# Designing a minibinder against an archaeal PIN domain-containing protein

The target is a PIN domain-containing protein from Archaea: MIEFVLDSYAIIEFLKGNKKFEKYFDEGKSVTTKLQMAEVYFNVLRDFGELMAEYDYDSLIGFEHPLSDETIKGAMRKRLELKQKGKDISYADAIGYQLSLDLKAKFITGDNEFRDLENVIFIK

The starting binder is: SDELKAYLKARQLALREAEKYVDKYFPEITDEEEREKVKREVFVDIFISLLEVFSPEEIIEIADEVL

The two are predicted to dock like this:
Amino acid sequence: MIEFVLDSYAIIEFLKGNKKFEKYFDEGKSVTTKLQMAEVYFNVLRDFGELMAEYDYDSLIGFEHPLSDETIKGAMRKRLELKQKGKDISYADAIGYQLSLDLKAKFITGDNEFRDLENVIFIK
Amino acid sequence: SDELKAYLKARQLALREAEKYVDKYFPEITDEEEREKVKREVFVDIFISLLEVFSPEEIIEIADEVL
Repeated sequence: MIEFVLDSYAIIEFLKGNKKFEKYFDEGKSVTTKLQMAEVYFNVLRDFGELMAEYDYDSLIGFEHPLSDETIKGAMRKRLELKQKGKDISYADAIGYQLSLDLKAKFITGDNEFRDLENVIFIK
Repeated sequence: SDELKAYLKARQLALREAEKYVDKYFPEITDEEEREKVKREVFVDIFISLLEVFSPEEIIEIADEVL
């Protein structure tokens, strides 16, 4: 079933051809959220312009997983919990991480804030 | 999917060809920022051309021979 939730860093590295990330990109096993896709679109738009950003975004539509209200609310509770423990994670990462917990899938991330958290595969 | 695989291979091919193109036809550009700008334009042109001209299977075949 779904095995991986991909953060935007993982997606960008994959699009660049970084082989470390190849095994985590399987349309039947890997998902991401609209928030990660938004971050990817911005990154590609900034570096390569609108045409490339449109193409890269369209290549990711097959990975998109919908966000339930419960996942969003759970992500915000998790973000607050982690902030109280001294961790500062973005809204997008909190949502992606919470989705991974809800799906019992691993969160693929390059953010050090997640390195010691459960259910995470950290790849720099 | 073969479509995603071909997309990624086209991206890799275009980057490789853009690098070669800039090295061959613009060796005088030594400023890194200017070189990257030209390379980006060449890359996008090659990438789009690959997708327009070739089927996913053809792109994968080309990539297997070159990459």

Every structure and every effect on binding described here is predicted by computation rather than measured.

## Step 1: arginine 11 to tyrosine, arginine 40 to glutamine

The predicted effect of these binder replacements is a probable impairment. In the binder's first helix, Arg11 forms a salt bridge with target Asp56, hydrogen-bonds to the backbone of target Leu15, and lies against that residue and Met52. Arg40, in the second helix, rests on target Phe48. The variant has no reliable pose, so neither change can be singled out.

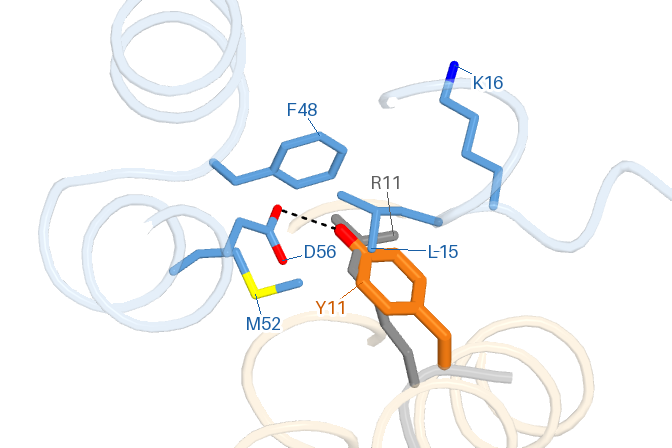
Arginine 11 (gray) to tyrosine (orange), with target Leu15, Met52 and Asp56 in blue. In every panel, a dashed line is a polar contact in that particular model; the discussion ignores those that don't recur across predictions.

## Step 2: leucine 8 to aspartate, arginine 11 to lysine

In the model, this pair seems to hurt binding badly, leaving the binder's position uncertain. Aspartate puts a charge where Leu8 meets the nonpolar target residues Phe14 and Leu15. Lysine stays positive, but may be unable to bridge target Asp56 and the Leu15 backbone as arginine's broad guanidinium group does.

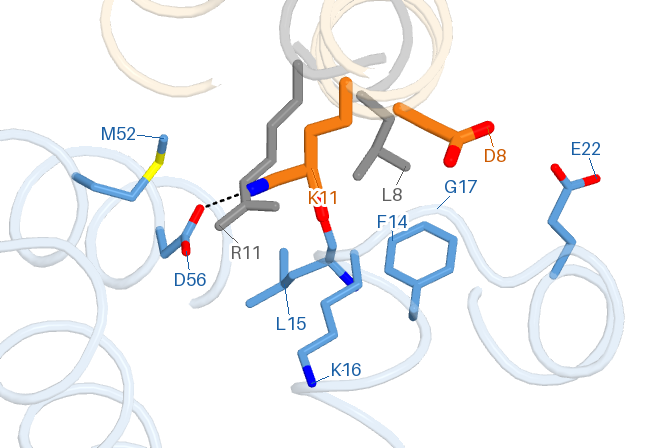
Leucine 8 to aspartate and arginine 11 to lysine, near target Phe14, Leu15 and Asp56.

## Step 3: leucine 8 to isoleucine, lysine 39 to alanine, arginine 40 to asparagine

With these replacements in place, predicted binding is far stronger than for the starting binder. Ile8 keeps leucine's contacts with target Phe14 and Leu15, and position 39 has no stable partner before or after. Asn40 still rests on target Phe48 and adds a hydrogen bond to the Asp47 backbone, while binder Leu4 trades target Glu27 for Phe14. The gain cannot be assigned to one change, and all three enter the parent sequence, on which further steps build.

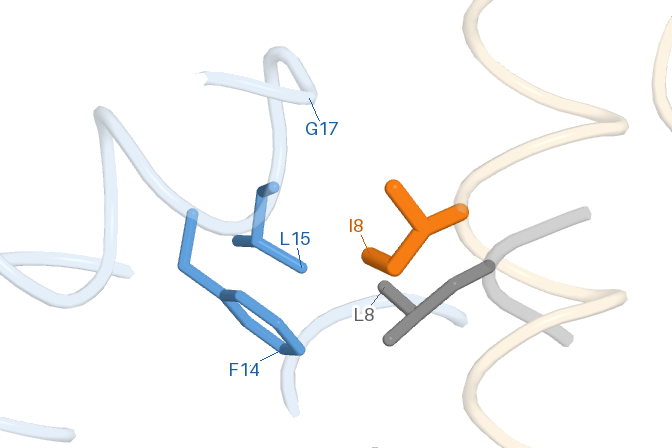
Leucine 8 to isoleucine, beside target Phe14 and Leu15.

## Step 4: arginine 11 to glutamate, glutamine 12 to arginine

A large impairment is predicted, with no dependable pose. Glutamate puts a negative charge at the position facing target Asp56, plausibly turning attraction into repulsion. An arginine next door, where Gln12 touches target Gly17, evidently does not compensate.

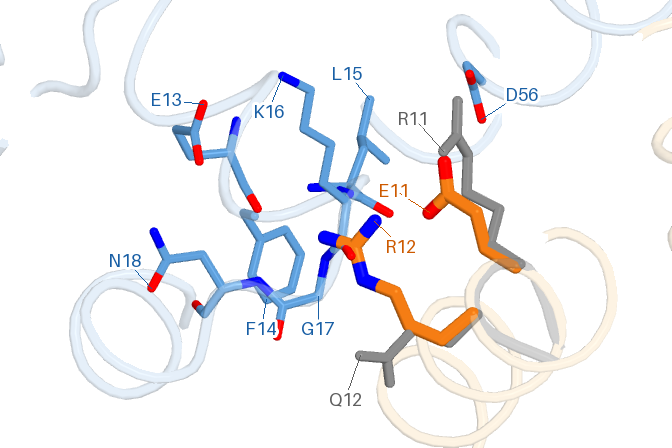
Arginine 11 to glutamate and glutamine 12 to arginine, laid onto the parent pose near target Gly17 and Asp56.

## Step 5: tyrosine 7 to aspartate, isoleucine 8 to lysine, isoleucine 48 to glutamate

These changes appear to weaken modelled binding severely. Binder Tyr7 normally lies against target Tyr55 and Ser59, Ile8 against target Phe14 and Leu15, and Ile48 against target Leu51 and Tyr55. The variant cannot be placed reliably, but burying charges at these largely nonpolar contacts is probably costly.

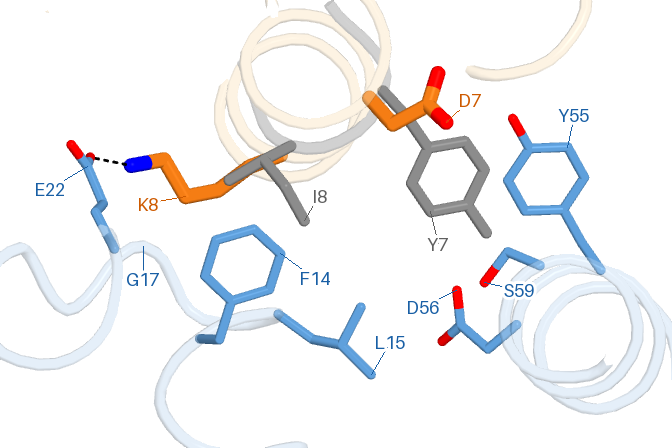
Tyrosine 7 to aspartate and isoleucine 8 to lysine, near target Phe14, Tyr55 and Asp56.

## Step 6: isoleucine 8 to phenylalanine, arginine 11 to tryptophan

With both aromatics in place, computed binding is far weaker than for the parent sequence. Phe8 retains isoleucine's partners. Trp11 spreads onto target Lys16 and Phe48 and hydrogen-bonds to Asp56, but cannot form the salt bridge. Binder Ile48 and Leu51 also lose target Tyr55, suggesting that the added bulk disturbs the seating of the second helix.

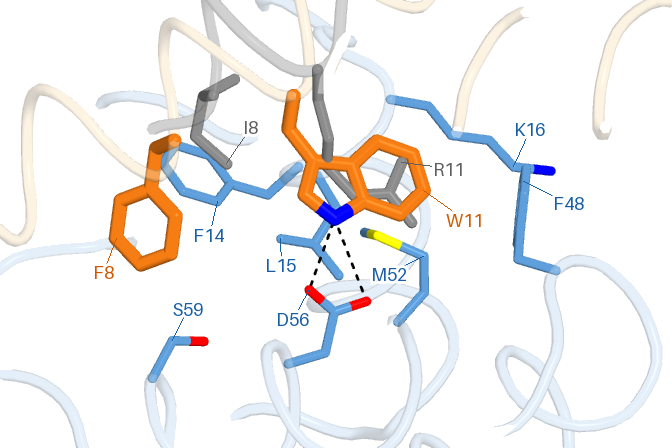
Isoleucine 8 to phenylalanine and arginine 11 to tryptophan, near target Phe14, Leu15 and Asp56.

## Step 7: arginine 11 to leucine, leucine 51 to asparagine

The prediction is a large impairment, without a trustworthy pose. Leucine cannot supply the polar bonds of Arg11, and asparagine is probably a poorer partner than binder Leu51 for the ring of target Tyr55.

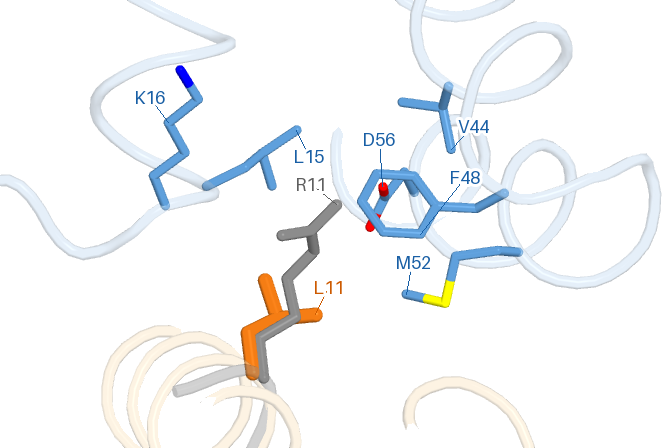
Arginine 11 to leucine, laid onto the parent pose near target Leu15, Met52 and Asp56.

## Step 8: phenylalanine 43 to tyrosine, valine 44 to arginine, isoleucine 48 to arginine

This second-helix trio seems to hurt predicted binding greatly. Tyr43 preserves the contacts with target Phe48 and Met52, but Arg44 gives up valine's contact with Met52, and Arg48 only grazes target Leu51 and Tyr55. Binder Arg11 and Leu51 also lose target Met52 and Tyr55, respectively. Long, charged side chains appear ill suited to this hydrophobic stretch.

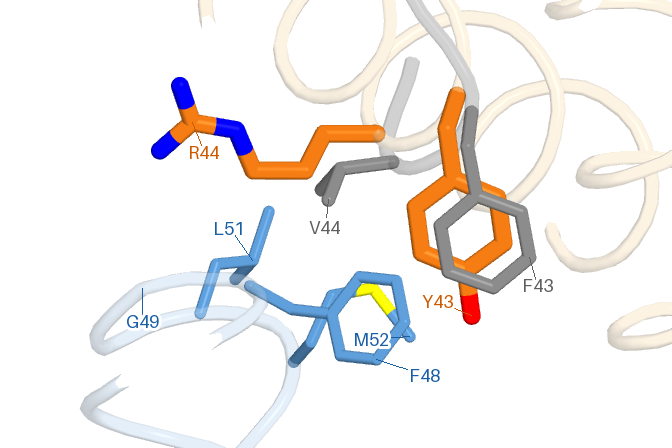
Phenylalanine 43 to tyrosine and valine 44 to arginine, near target Phe48 and Met52.

## Step 9: glutamate 19 to lysine, aspartate 45 to glutamate

With this pair in place, predicted binding is about the same as for the parent sequence. Neither binder position holds a steady contact before or after, which may explain why even a charge reversal is tolerated. Neither replacement is kept.

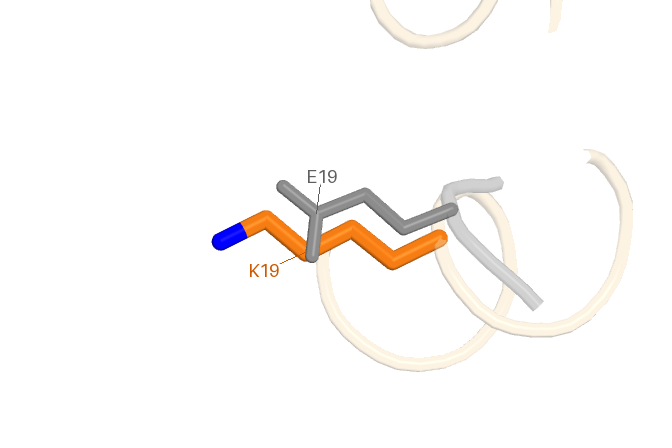
Glutamate 19 to lysine, with no target residue close enough to draw.

## Step 10: tyrosine 7 to phenylalanine, isoleucine 8 to glutamine

The model points to a large impairment. Phe7 keeps its ring against the target, but lacks the hydroxyl and loses tyrosine's hydrogen bonds to the target Asp56 side chain and the Tyr55 and Asp56 backbone. Gln8 bonds to the backbone of target Phe14 but leaves Leu15. A new salt bridge from binder Lys9 to target Glu22 apparently cannot offset these losses.

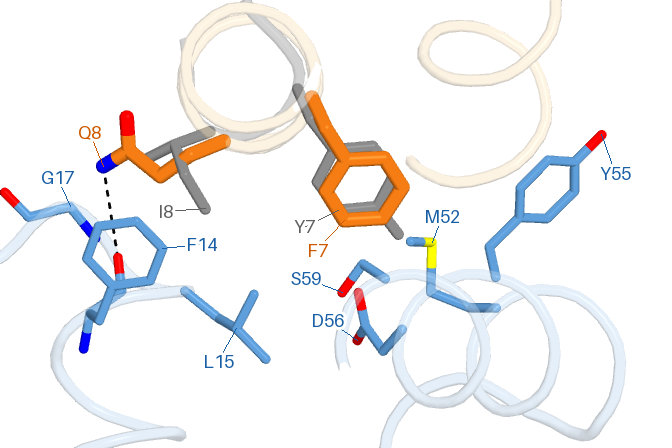
Tyrosine 7 to phenylalanine and isoleucine 8 to glutamine, near target Phe14, Tyr55 and Asp56.

## Step 11: phenylalanine 43 to leucine, isoleucine 48 to leucine

These replacements seem binding-neutral in the prediction. Leu43 keeps target Phe48 but loses Met52, and Leu48 keeps target Tyr55 but loses Leu51. New contacts may compensate, as binder Val44 reaches target Phe48 and binder Gln12 bonds to the backbone of target Gly17. The parent sequence is retained.

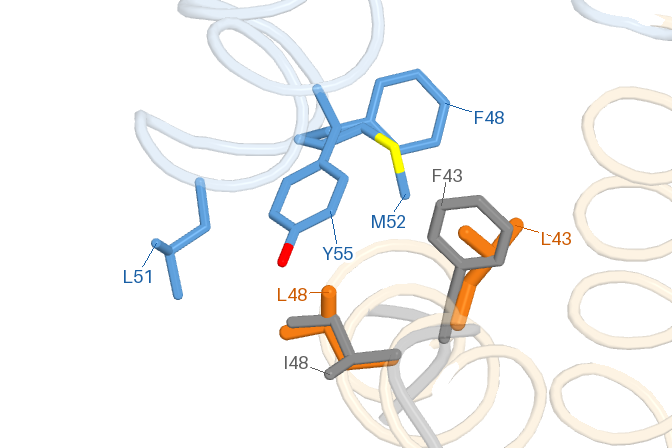
Phenylalanine 43 and isoleucine 48 each to leucine, near target Phe48 and Tyr55.

## Step 12: leucine 4 to phenylalanine, asparagine 40 to methionine, phenylalanine 43 to methionine

With these changes, modelled binding is far weaker than for the parent sequence. Phe4 adds target Glu27 and Ser59 to leucine's partners, Phe14 and Phe63. However, Met40 loses the hydrogen bond to target Asp47, and Met43 no longer reaches target Met52. The second-helix losses may dominate, though they are not tested separately.

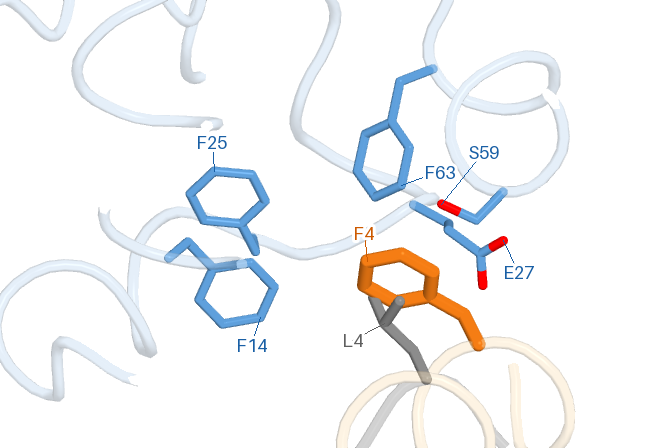
Leucine 4 to phenylalanine, among target Phe14, Glu27, Ser59 and Phe63.

## Step 13: arginine 11 to tyrosine, glutamine 12 to glutamate

A large impairment is expected from this pair. Tyr11 hydrogen-bonds to target Asp56, and Glu12 gains a salt bridge with target Lys19. These seem poor substitutes for arginine's charge pairing with target Asp56 and its bond to the Leu15 backbone.

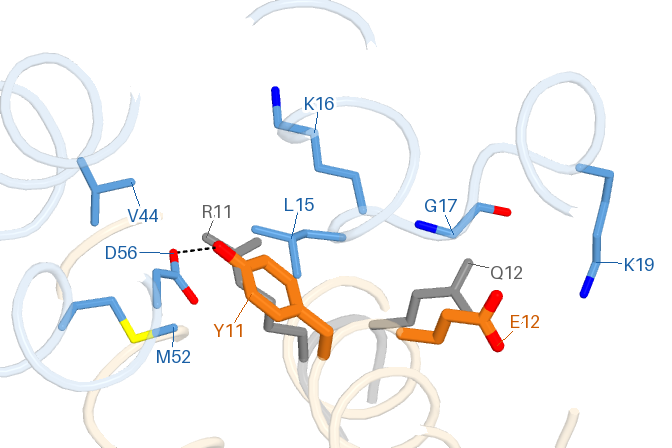
Arginine 11 to tyrosine and glutamine 12 to glutamate, near target Leu15, Lys19 and Asp56.

## Step 14: arginine 11 to valine, asparagine 40 to aspartate

Computed binding seems to suffer heavily, and no reliable pose emerges. Valine is short and nonpolar, so it cannot reproduce arginine's bonds. Asp40 lacks asparagine's hydrogen-bond donor and may also be repelled by target Asp47.

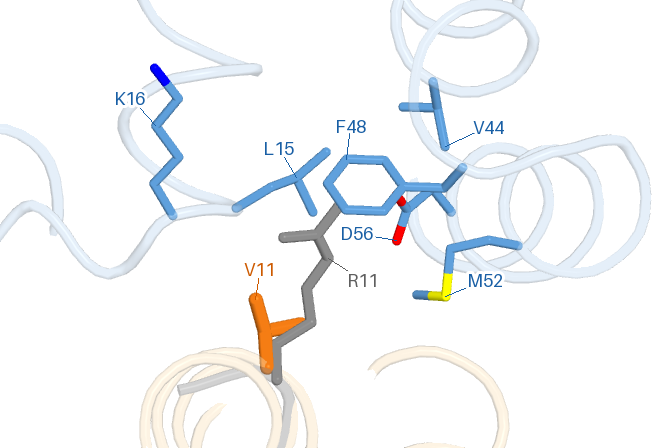
Arginine 11 to valine, laid onto the parent pose near target Leu15, Met52 and Asp56.

## Step 15: glutamine 12 to serine, phenylalanine 47 to isoleucine

With these smaller residues in place, predicted binding is weaker than for the parent sequence. Ser12 only brushes target Lys16 and Gly17, while Ile47 keeps target Met52 but loses Tyr55. That tyrosine also loses its contact with binder Ile48 and its backbone bond to binder Tyr7, so the Phe47 ring may help organize this region.

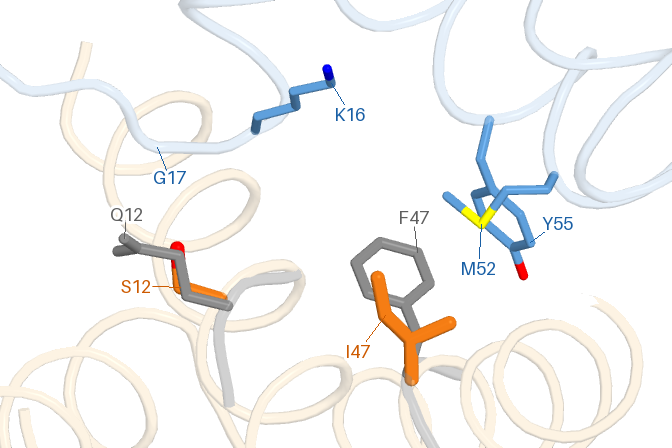
Glutamine 12 to serine and phenylalanine 47 to isoleucine, near target Gly17, Met52 and Tyr55.

## Step 16: aspartate 2 to leucine, isoleucine 8 to leucine, asparagine 40 to arginine

The predicted result is a large impairment, which the contacts do little to explain. Position 2 has no steady partner, and Leu8 and Arg40 keep the parent's contacts, including the bond to target Asp47. Only the contact of binder Val44 with target Met52 disappears. Since two replacements from step 3 are reversed here, Ile8, Asn40 or both probably matter, although Leu2 could contribute to the decline.

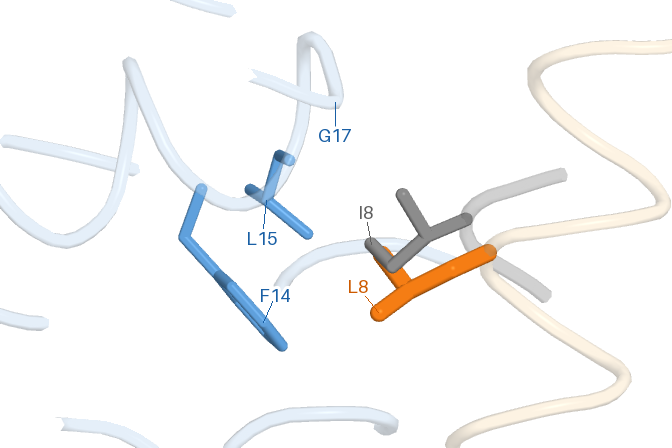
Isoleucine 8 to leucine, beside target Phe14 and Leu15.

## Step 17: arginine 11 to leucine, valine 44 to isoleucine

This pair seems very damaging to modelled binding and leaves the pose unresolved. Ile44 adds just one carbon at a position facing target Met52, so the loss of arginine's polar bonds is the likelier cause.

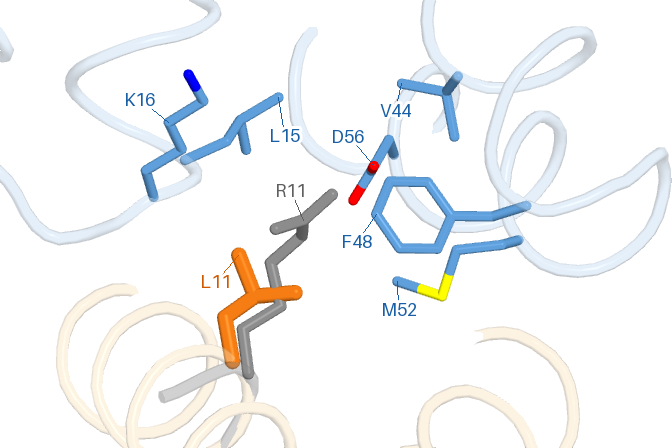
Arginine 11 to leucine, superimposed on the parent pose beside target Leu15, Met52 and Asp56.

## Step 18: leucine 4 to phenylalanine, glutamine 12 to tryptophan

With these aromatics in place, predicted binding is stronger than for the parent sequence. Phe4 keeps target Phe14 and Phe63 and adds Phe25 and Ser59, joining a cluster of rings. Trp12 keeps target Gly17, extends over Phe14 and Lys19, and hydrogen-bonds to the Phe14 backbone. Elsewhere, binder Lys9 pairs with target Glu22 and binder Leu15 meets target Lys16, although Ile8 loses target Leu15.

Fuller coverage around target Phe14 plausibly explains the gain. Neither replacement can take sole credit, and step 12 shows that Phe4 does not ensure improvement. Both join the parent sequence.

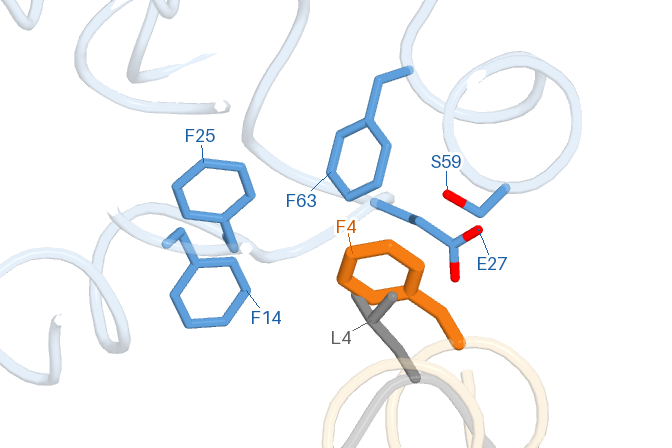
Leucine 4 to phenylalanine, among target Phe14, Phe25, Ser59 and Phe63.

## Step 19: tyrosine 7 to arginine, arginine 11 to phenylalanine, leucine 67 to tyrosine

A large impairment is predicted, with no credible pose. Tyr7 and Arg11 both bond to target Asp56, and replacing them together probably dismantles that polar network. The binder's terminal Leu67 only skims target Lys19 and is less likely to matter.

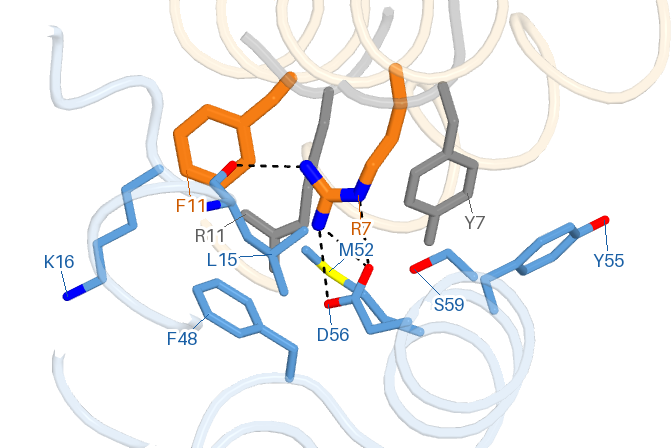
Tyrosine 7 to arginine and arginine 11 to phenylalanine, near target Leu15, Tyr55 and Asp56.

## The resulting design and the target's preferences

The best design comes from step 18 and is predicted to bind far more strongly than the starting binder. It carries leucine 4 to phenylalanine, leucine 8 to isoleucine, glutamine 12 to tryptophan, lysine 39 to alanine and arginine 40 to asparagine.

Its sequence is: SDEFKAYIKARWLALREAEKYVDKYFPEITDEEEREKVANEVFVDIFISLLEVFSPEEIIEIADEVL

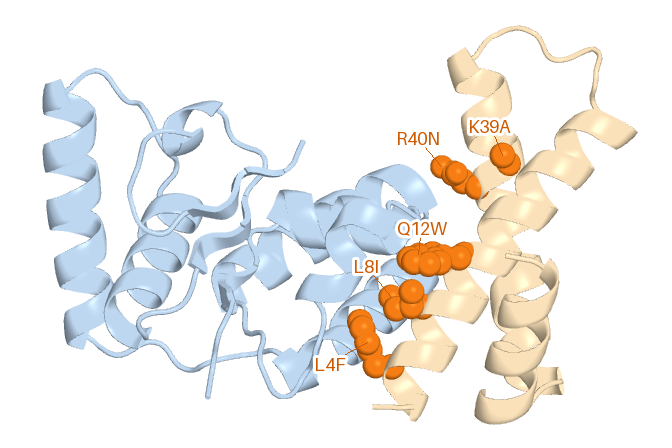
The final complex, with the target pale blue, the binder pale orange and the side chains that differ from the start as orange spheres.

On the binder's first helix, the predictions favor Arg11 and Tyr7, whose guanidinium and hydroxyl groups engage target Asp56 and nearby backbone. Every variant lacking either fares worse, though each also carries other changes. Around target Phe14, the favored combination is an aromatic ring at position 4, isoleucine at 8 and tryptophan at 12.

On the second helix, they favor Asn40 beside target Asp47, and hydrophobic side chains at positions 43, 47, 48 and 51 to cover target Phe48, Leu51, Met52 and Tyr55. Leucines at binder positions 43 and 48 are tolerated together, whereas position 47 appears to prefer its ring. The predictions argue against placing charges on these nonpolar contacts, removing the Tyr7 hydroxyl, or trading the Arg11 salt bridge for broader packing.